User: The target is a phage tail terminator family protein from Paenibacillus.

Target sequence: MSIAVNDVLDGVMDALASQYPGVTLVAGDAGEEHPRPLFAVRLVSVKHNREMGRRYRFSHEFNIQYAAAVPTYRGLHDVADQLYSTLQHITADGGLIRGSGMRHEIIDGILHFFIQFNFHVLSVVTPETKMQAAEREVRPK

Starting minibinder sequence: HEEEEVEERIRSLRIIIRIIKRILMILQRELRRLEREGDDSEEAKIIIKILRIIIPILQRIFQEAMRQLEELEQ

Computed backbone of the complex, before any changes:
């Protein structure tokens, strides 16, 4: 079994919810219909690149938007600094994934934080992978 | 005596905050799952409505508990 795209999204959402439990958290773009302060998590792209043999690199790019109740440049940069630390790792399907490619921009009073969560997998649907999982279940002591 | 009472309140608030954080994590994850799956059953619609009411209430309770804790730790 492989880590699904929604598992990665949930990992990001869980990290934000843990660090900012009092802040509204939605998937998608920041909109006027949501109360502020607000985090909106947008999955920008997913790539599956084959590297060698059955090894793939899955790449997940996110745009995390923060809309403050009272936006200030200093306040938005402070939140960005927190995000660089908070999103160093997320948990997806019980495993840690390291954040990379981090940067931020402030556009029209909204903080946009960009980050990637990338990892390698062996071929997702091989018979060998299923046999390996079955062998582990059969070999308890 | 007075220091002991403050410390006990701080410990109690930290426990309450931890519990609310855990509950919020669970409820927010469940809401995301239900909205993602698009289940049109009446049961799912009712649960989504309840979660959309309860989560903001718990968030406000969390914010107040954090405010009280910060006051005591100052």
């Amino acid at each position: 079994m492989s880590i699904a795209v929604n598992d990665v999204l949930d990992g990001v959402m869980d990290a934000l919810a843990s660090q900012y439990p009092g802040v509204t958290l939605v998937a998608g773009d920041a909109g006027e219909e949501h109360p502020r302060p607000l985090f909106a998590v947008r999955l920008v792209s997913v790539k599956h690149n084959r590297e060698m043999g059955r090894r793939y690199r899955f790449s997940h790019e996110f745009n995390i938007q923060y809309a403050a109740a009272v936006p200030t440049y200093r306040g938005l940069h402070d939140v960005a600094d927190q995000l660089y630390s908070t999103l160093q790792h997320i948990t997806a399907d019980g495993g840690l994934i390291r954040g990379s490619g981090m940067r931020h921009e402030i556009i029209d009073g909204i903080l946009h934080f960009f980050i990637q969560f990338n990892f390698h997998v062996l071929s997702v649907v091989t018979p060998e992978t299923k046999m390996q999982a079955a062998e582990r279940e059969v070999r308890p002591k | 005596h007075e220091e002991e009472e403050v410390e006990e309140r701080i410990r109690s608030l930290r426990i309450i905050i931890r519990i609310i954080k855990r509950i919020l994590m669970i409820l927010q994850r469940e809401l995301r799952r239900l909205e993602r799956e698009g289940d049109d059953s009446e049961e799912a619609k009712i649960i989504i409505k309840i979660l959309r009411i309860i989560i903001p209430i718990l968030q406000r309770i969390f914010q107040e508990a954090m405010r009280q804790l910060e006051e005591l730790e100052q």

Nothing here is measured: all structures and effects on binding are a model's predictions.

Would the M25Y/R32K/R36L variant bind the target weaker than the starting design, or stronger?

Advisor: Weaker, the model predicts. All three substitutions lie in the binder's first helix. Neither design can be placed reliably on the target, so there are no contacts to explain the drop. The starting design stays as the current lead.

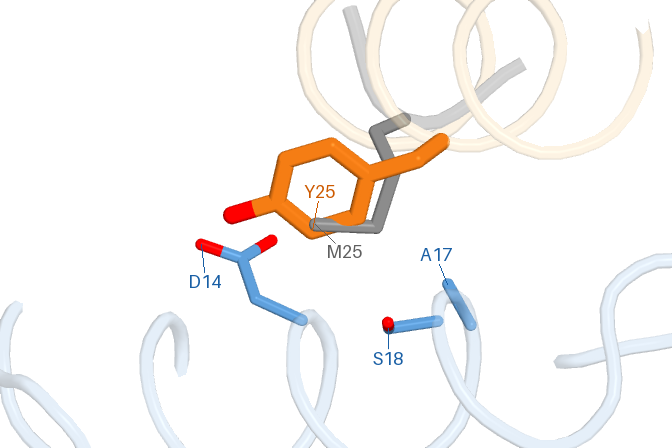
M25Y is shown near the target's Asp14, Ala17 and Ser18, with the old side chain gray, the new one orange and target residues blue. In every panel, a dashed line is a polar contact in that particular model; the text follows the consensus of the predictions, so the two can differ.

User: If the binder carried P56Q, would its binding get stronger?

Advisor: Yes, it is predicted to get much stronger. The binder now settles into a definite position, with Gln56, in its second helix, just grazing the target's Pro35. So light a contact hardly explains the gain. Proline lacks the backbone hydrogen that helices use for bonding, so removing it probably steadies the helix. This variant becomes the current lead.

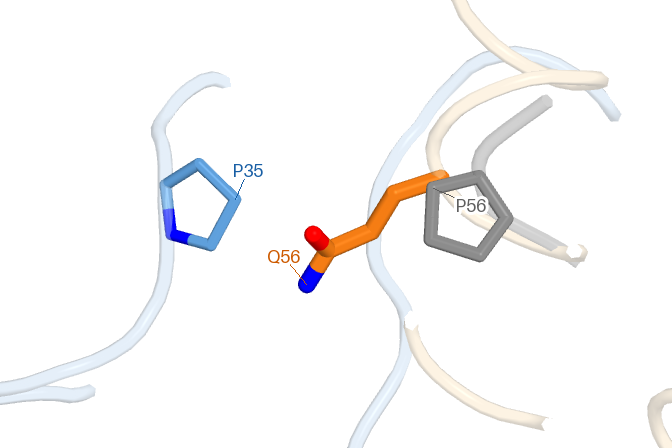
P56Q is shown with the target's Pro35.

User: Does F62Y reduce the binder's affinity?

Advisor: No, predicted affinity increases. Phe62, in the second helix, rests against Pro21 and Gly22 in a target loop, and tyrosine keeps those contacts. A flat ring suits a proline and the exposed backbone of a glycine. The added hydroxyl shows no hydrogen bond to the target, so the contacts leave its benefit unexplained. F62Y is carried forward.

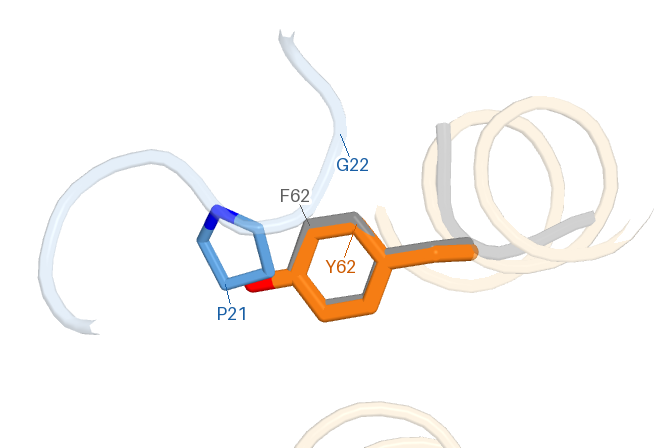
F62Y is shown with the target's Pro21 and Gly22.

User: What's Y62M likely to do to binding?

Advisor: Likely diminish it, according to the model. Methionine still reaches the target's Pro21 and Gly22, but contacts shift elsewhere. The binder's Leu24 leaves the target's Pro21, its Met25 leaves Ala17, and its Gln59 loses a hydrogen bond to the Pro21 backbone. Hydrogen bonds gained from the binder's Lys21 and Arg36 to the target's Ser18 and Asn6, respectively, apparently don't compensate. A flexible chain may seat this loop less well than a ring, and Tyr62 stays.

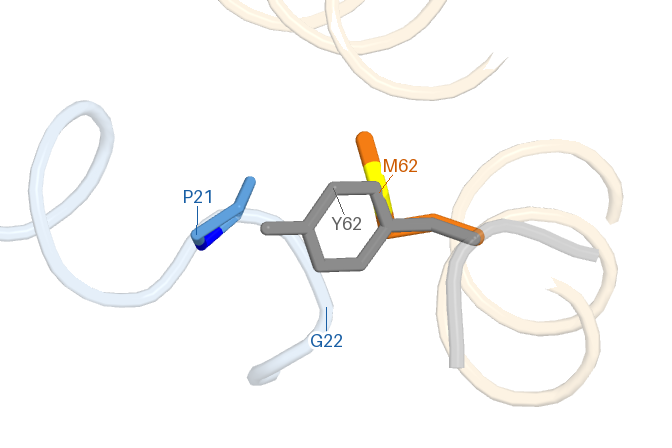
Y62M is shown with the target's Pro21 and Gly22.

User: Would the M25Y/Q28I/Y62M variant bind weaker than the current lead, or stronger?

Advisor: Much weaker in the prediction, with no dependable placement left. In the current lead, the binder's Met25 lies against Asp14, Ala17 and Ser18 on a target helix, while its Gln28 brushes the target's Ala17, Pro21 and Leu25. Y62M costs less by itself, so the other substitutions probably add to the damage, though their shares can't be separated. None is kept.

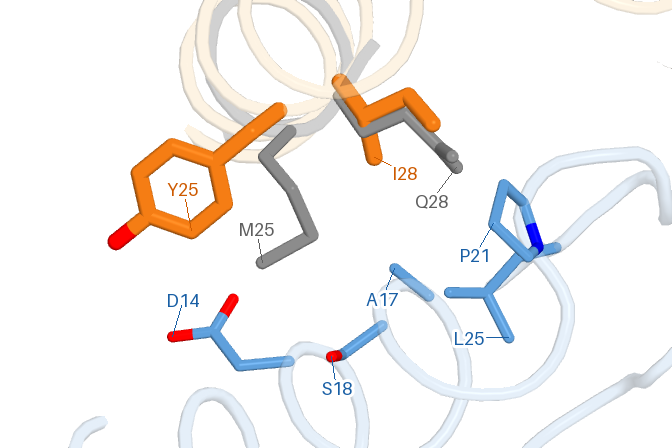
M25Y and Q28I are laid onto the earlier design's pose, near the target's Asp14, Ala17, Ser18, Pro21 and Leu25.

User: If the binder carried R32D, would its binding get stronger?

Advisor: No, it is expected to weaken sharply. Arg32, in the first helix, forms salt bridges with the target's Asp10 and Asp14 and leans on Met13. With aspartate there, the model can't settle on a binding position. A short, negative side chain facing those acids probably turns attraction into repulsion. Arg32 stays.

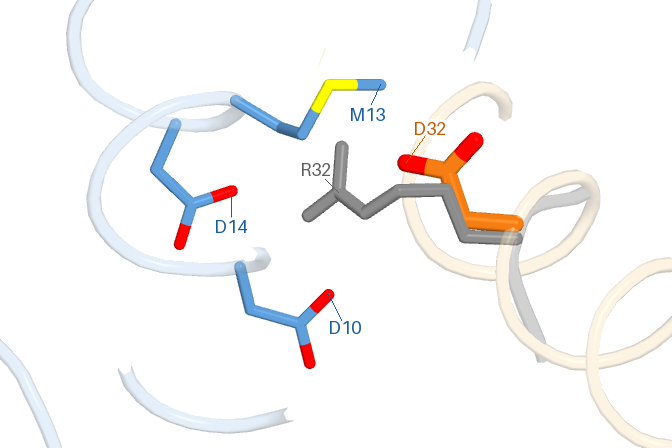
R32D is laid onto the earlier design's pose, beside the target's Asp10, Met13 and Asp14.

User: Does M25I/Y62N reduce affinity?

Advisor: Yes, predicted affinity falls steeply, and the docking becomes uncertain. Isoleucine branches close to the backbone and may fit the target's Asp14, Ala17 and Ser18 less well than Met25 does. Asparagine is small and polar, with little surface to replace Tyr62 over the target's Pro21 and Gly22. Either could be responsible, and both are dropped.

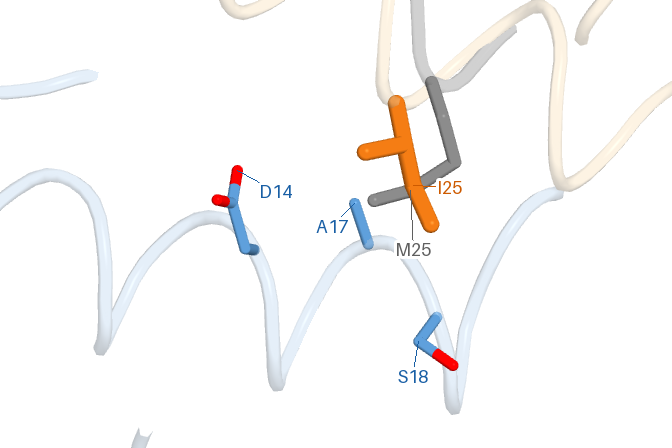
M25I is shown with the target's Asp14, Ala17 and Ser18.

User: What's L24E likely to do to binding?

Advisor: Likely diminish it greatly, as modelled. The binder's Leu24, in the first helix, makes a nonpolar contact with the target's Pro21, and the glutamate variant has no trustworthy placement. A proline ring offers a charge no partner, so covering the carboxylate there would probably be costly. Leu24 is retained.

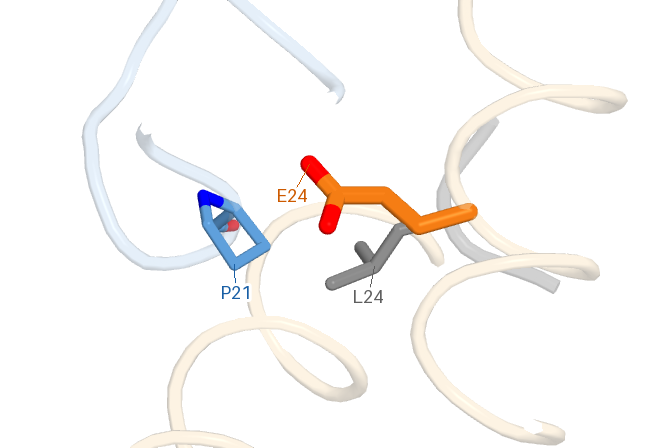
L24E is shown with the target's Pro21.

User: Would the Y62Q variant bind weaker than the current lead, or stronger?

Advisor: Far weaker, the model suggests. With glutamine replacing the ring over the target's Pro21 and Gly22, no clear binding position emerges. At this binder position tyrosine leads, phenylalanine and methionine trail, and glutamine does much worse. That suggests a need for broad, mostly nonpolar surface, so Tyr62 stays.

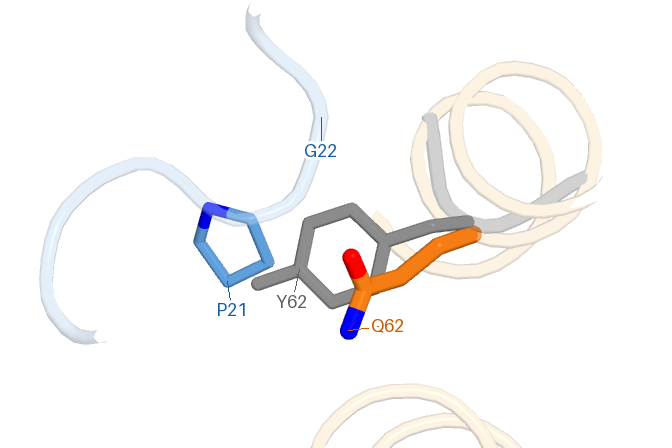
Y62Q is laid onto the earlier design's pose, beside the target's Pro21 and Gly22.

User: If the binder carried K21L, would its binding get stronger?

Advisor: No, computed binding weakens a great deal. The binder's Lys21, in the first helix, touches the target's Ser18 and Pro21 and hydrogen-bonds to the Ser18 backbone. Leucine keeps only the Pro21 contact, and the binder's Leu24 slips off that proline too. Lysine's reach and charged tip may suit this partly polar spot, though the lost contacts may not be the whole explanation. Lys21 stays.

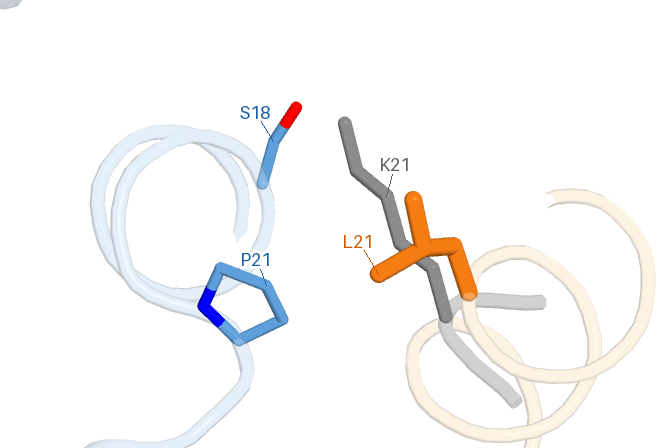
K21L is shown with the target's Ser18 and Pro21.

User: Does R32M reduce affinity?

Advisor: Yes, the model has it dropping heavily, with no reliable docking. Methionine is long enough that it might still meet the target's Met13, but it cannot form Arg32's salt bridges with the target's Asp10 and Asp14. Since neutral and negative replacements both fare badly, the positive charge probably matters. The current lead is unchanged.

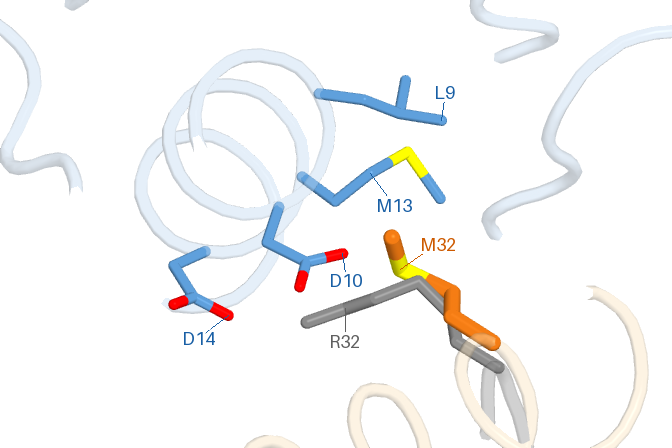
R32M is shown with the target's Leu9, Asp10, Met13 and Asp14.

User: What's L24T/R36H/Q59Y likely to do to binding?

Advisor: The prediction is a large loss, and the binder's position becomes doubtful. Threonine offers the target's Pro21 less nonpolar surface than Leu24 does. Histidine is shorter than Arg36 and mostly neutral, a poor stand-in for its salt bridge to the target's Asp10 and its contact with Asn6. Tyrosine removes the amide by which Gln59, lying against the target's Gly22, bonds to the backbone of Pro21 and Val23. No single substitution can be blamed, and none is kept.

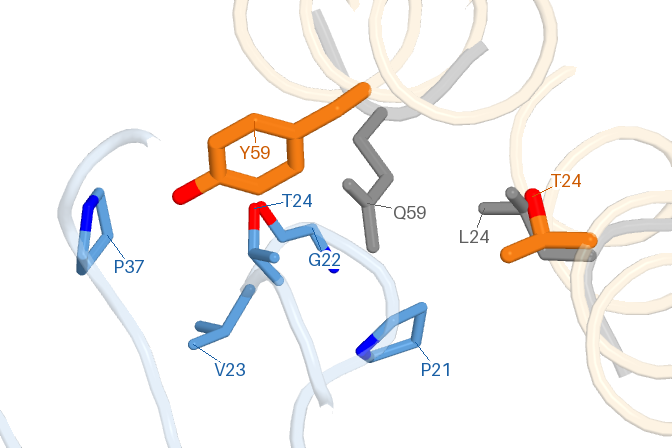
Q59Y and L24T are laid onto the earlier design's pose, near the target's Pro21, Gly22, Val23 and Thr24.

User: Would the Q28L/R36H variant bind weaker than the current lead, or stronger?

Advisor: Much weaker, going by the model, which again finds no convincing placement. The binder's Gln28 only skims the target's Ala17, Pro21 and Leu25, whereas Arg36 pairs with the target's Asp10. Losing that salt bridge is a plausible cause, but R36H hasn't appeared alone, and Leu28 may contribute. Both are set aside.

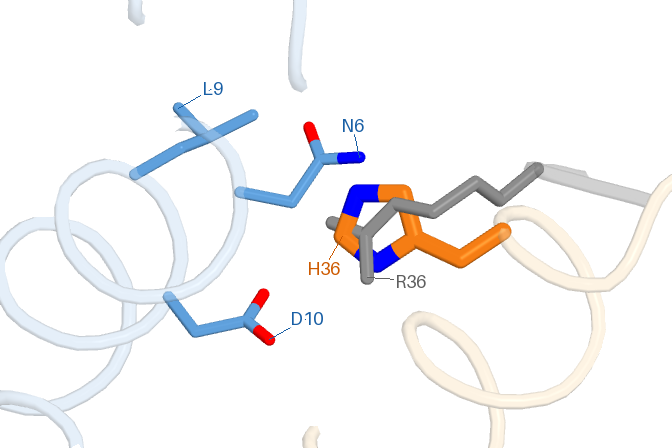
R36H is shown with the target's Asn6, Leu9 and Asp10.

User: If the binder carried Q63N/A65L, would its binding get stronger?

Advisor: Yes, predicted binding strengthens. Both sit in the second helix. Gln63 rests on the target's Gly22, and asparagine keeps that contact while adding a hydrogen bond to the glycine's backbone, perhaps because the shorter side chain positions its amide better. Position 65 has no lasting target contact before or after, though leucine could help the binder's own packing. The credit goes to the pair, which joins the current lead.

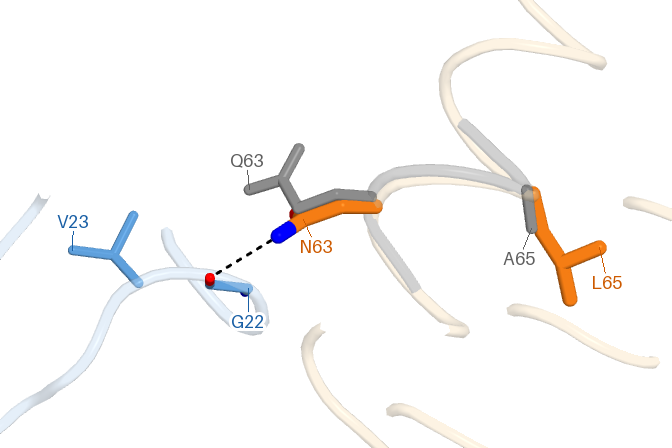
Q63N and A65L are shown with the target's Gly22 and Val23.

User: Does M25L/Q28Y/Q59I reduce affinity?

Advisor: No, modelled affinity increases. The binder's Leu25 keeps methionine's contacts with the target's Asp14 and Ala17 but leaves Ser18. Where Gln28 made only glancing contact, Tyr28 lies against the target's Ala17 and Leu25 and hydrogen-bonds to the backbone of that strand leucine. Ile59 gives up glutamine's backbone hydrogen bonds but covers the target's Gly22 and Thr24.

Elsewhere, the binder's Gln56 gains a hydrogen bond to the target's Thr24 and firmer contact with Pro35, and its Arg32 sits closer against Asp10. Its Lys21 lets go of the target's Ser18, so that bond is apparently dispensable. Fuller coverage of the target's strand may explain the gain, but no substitution is isolated. All three are carried forward.

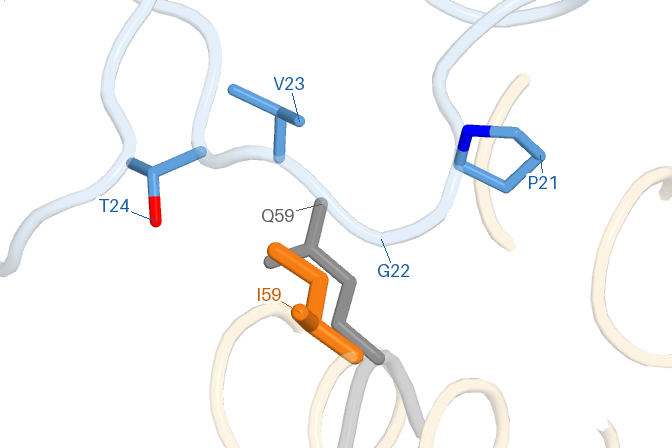
Q59I is shown with the target's Pro21, Gly22, Val23 and Thr24.

User: What's L24I/I26E/I46M likely to do to binding?

Advisor: Likely nothing, by the prediction. Ile24 meets the target's Pro21 more lightly than leucine does, and binder positions 26 and 46 have no persistent target contact either way. The binder's Lys21 regains its contact and backbone hydrogen bond with the target's Ser18, while its Ile59 loses the target's Thr24. These shifts may cancel out, and the current lead stays.

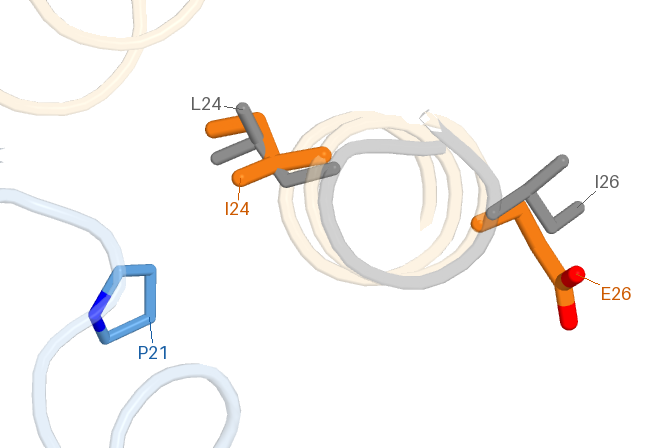
L24I and I26E are shown with the target's Pro21.

User: Would the E37A/I46M variant bind weaker than the current lead, or stronger?

Advisor: Probably neither; the two are predicted to be roughly equal. Position 37 in the first helix and position 46 in the second stay clear of the target with either side chain, which probably explains the tie. Neither substitution is adopted.

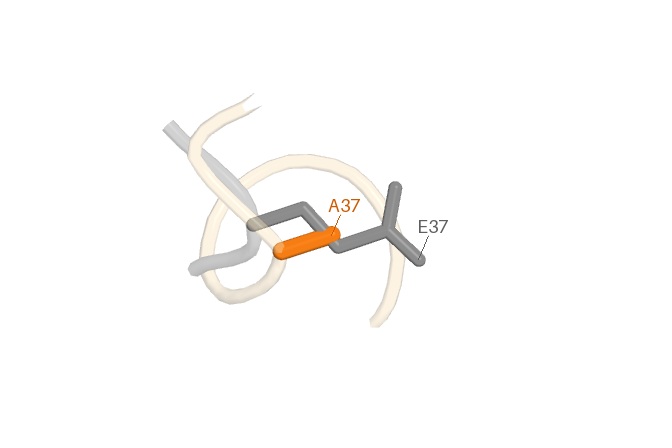
E37A is shown, with no target residue close enough to draw.

User: If the binder carried I61L, would its binding get stronger?

Advisor: No, it is expected to stay about the same. Although it neighbors Tyr62 in the second helix, position 61 makes no sustained target contact as isoleucine or leucine, and the two are alike in size and chemistry. Ile61 stays.

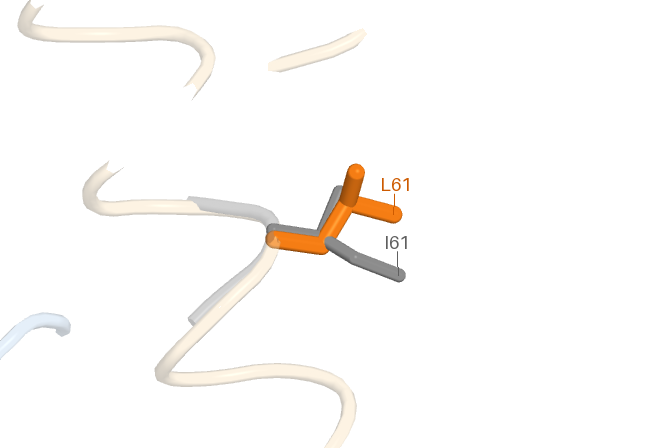
I61L is shown, with no target residue near enough to draw.

User: Which design is best overall, and what does this target want from a binder?

Advisor: The best carries M25L/Q28Y/P56Q/Q59I/F62Y/Q63N/A65L. It has a confidently modelled interface and is predicted to bind far better than the start.

Final sequence: HEEEEVEERIRSLRIIIRIIKRILLILYRELRRLEREGDDSEEAKIIIKILRIIIQILIRIYNELMRQLEELEQ

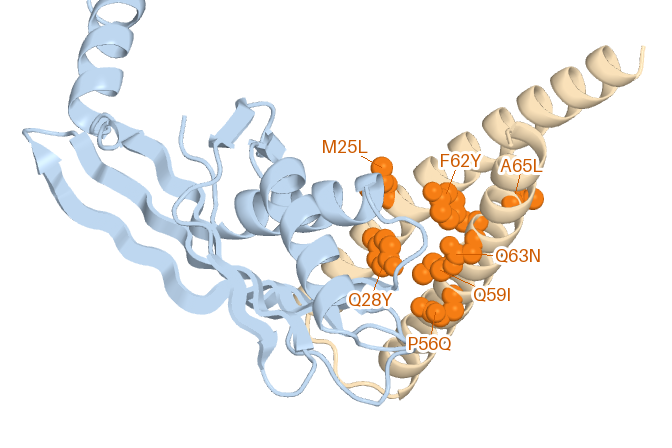
The final complex is shown with the target pale blue, the binder pale orange and the side chains that differ from the start as orange spheres.

The predictions favor long, positive side chains facing the target's acidic helix. The binder's Arg29 pairs with the target's Asp14, Arg32 with Asp10 and Asp14, and Arg36 with Asp10 while also hydrogen-bonding to Asn6. The evidence is clearest for Arg32, the only one of them changed by itself.

Around the target's Pro21 and Gly22, they favor an aromatic ring at binder position 62, preferably tyrosine, a nonpolar side chain at 24 and lysine at 21. The binder's Leu25, Tyr28, Ile59 and Asn63 extend the interface from the target's helix across this loop to the strand, combining close packing with backbone hydrogen bonds, although their support comes only from grouped substitutions. Gln56 suits the second helix and reaches the target's Thr24 and Pro35.

The predictions argue against proline at binder position 56, aspartate or methionine at 32, glutamate at 24, leucine at 21, and giving up the ring at 62, especially for a polar amide. The substitutions tried at 26, 37, 46 and 61, away from the interface, bring no predicted gain.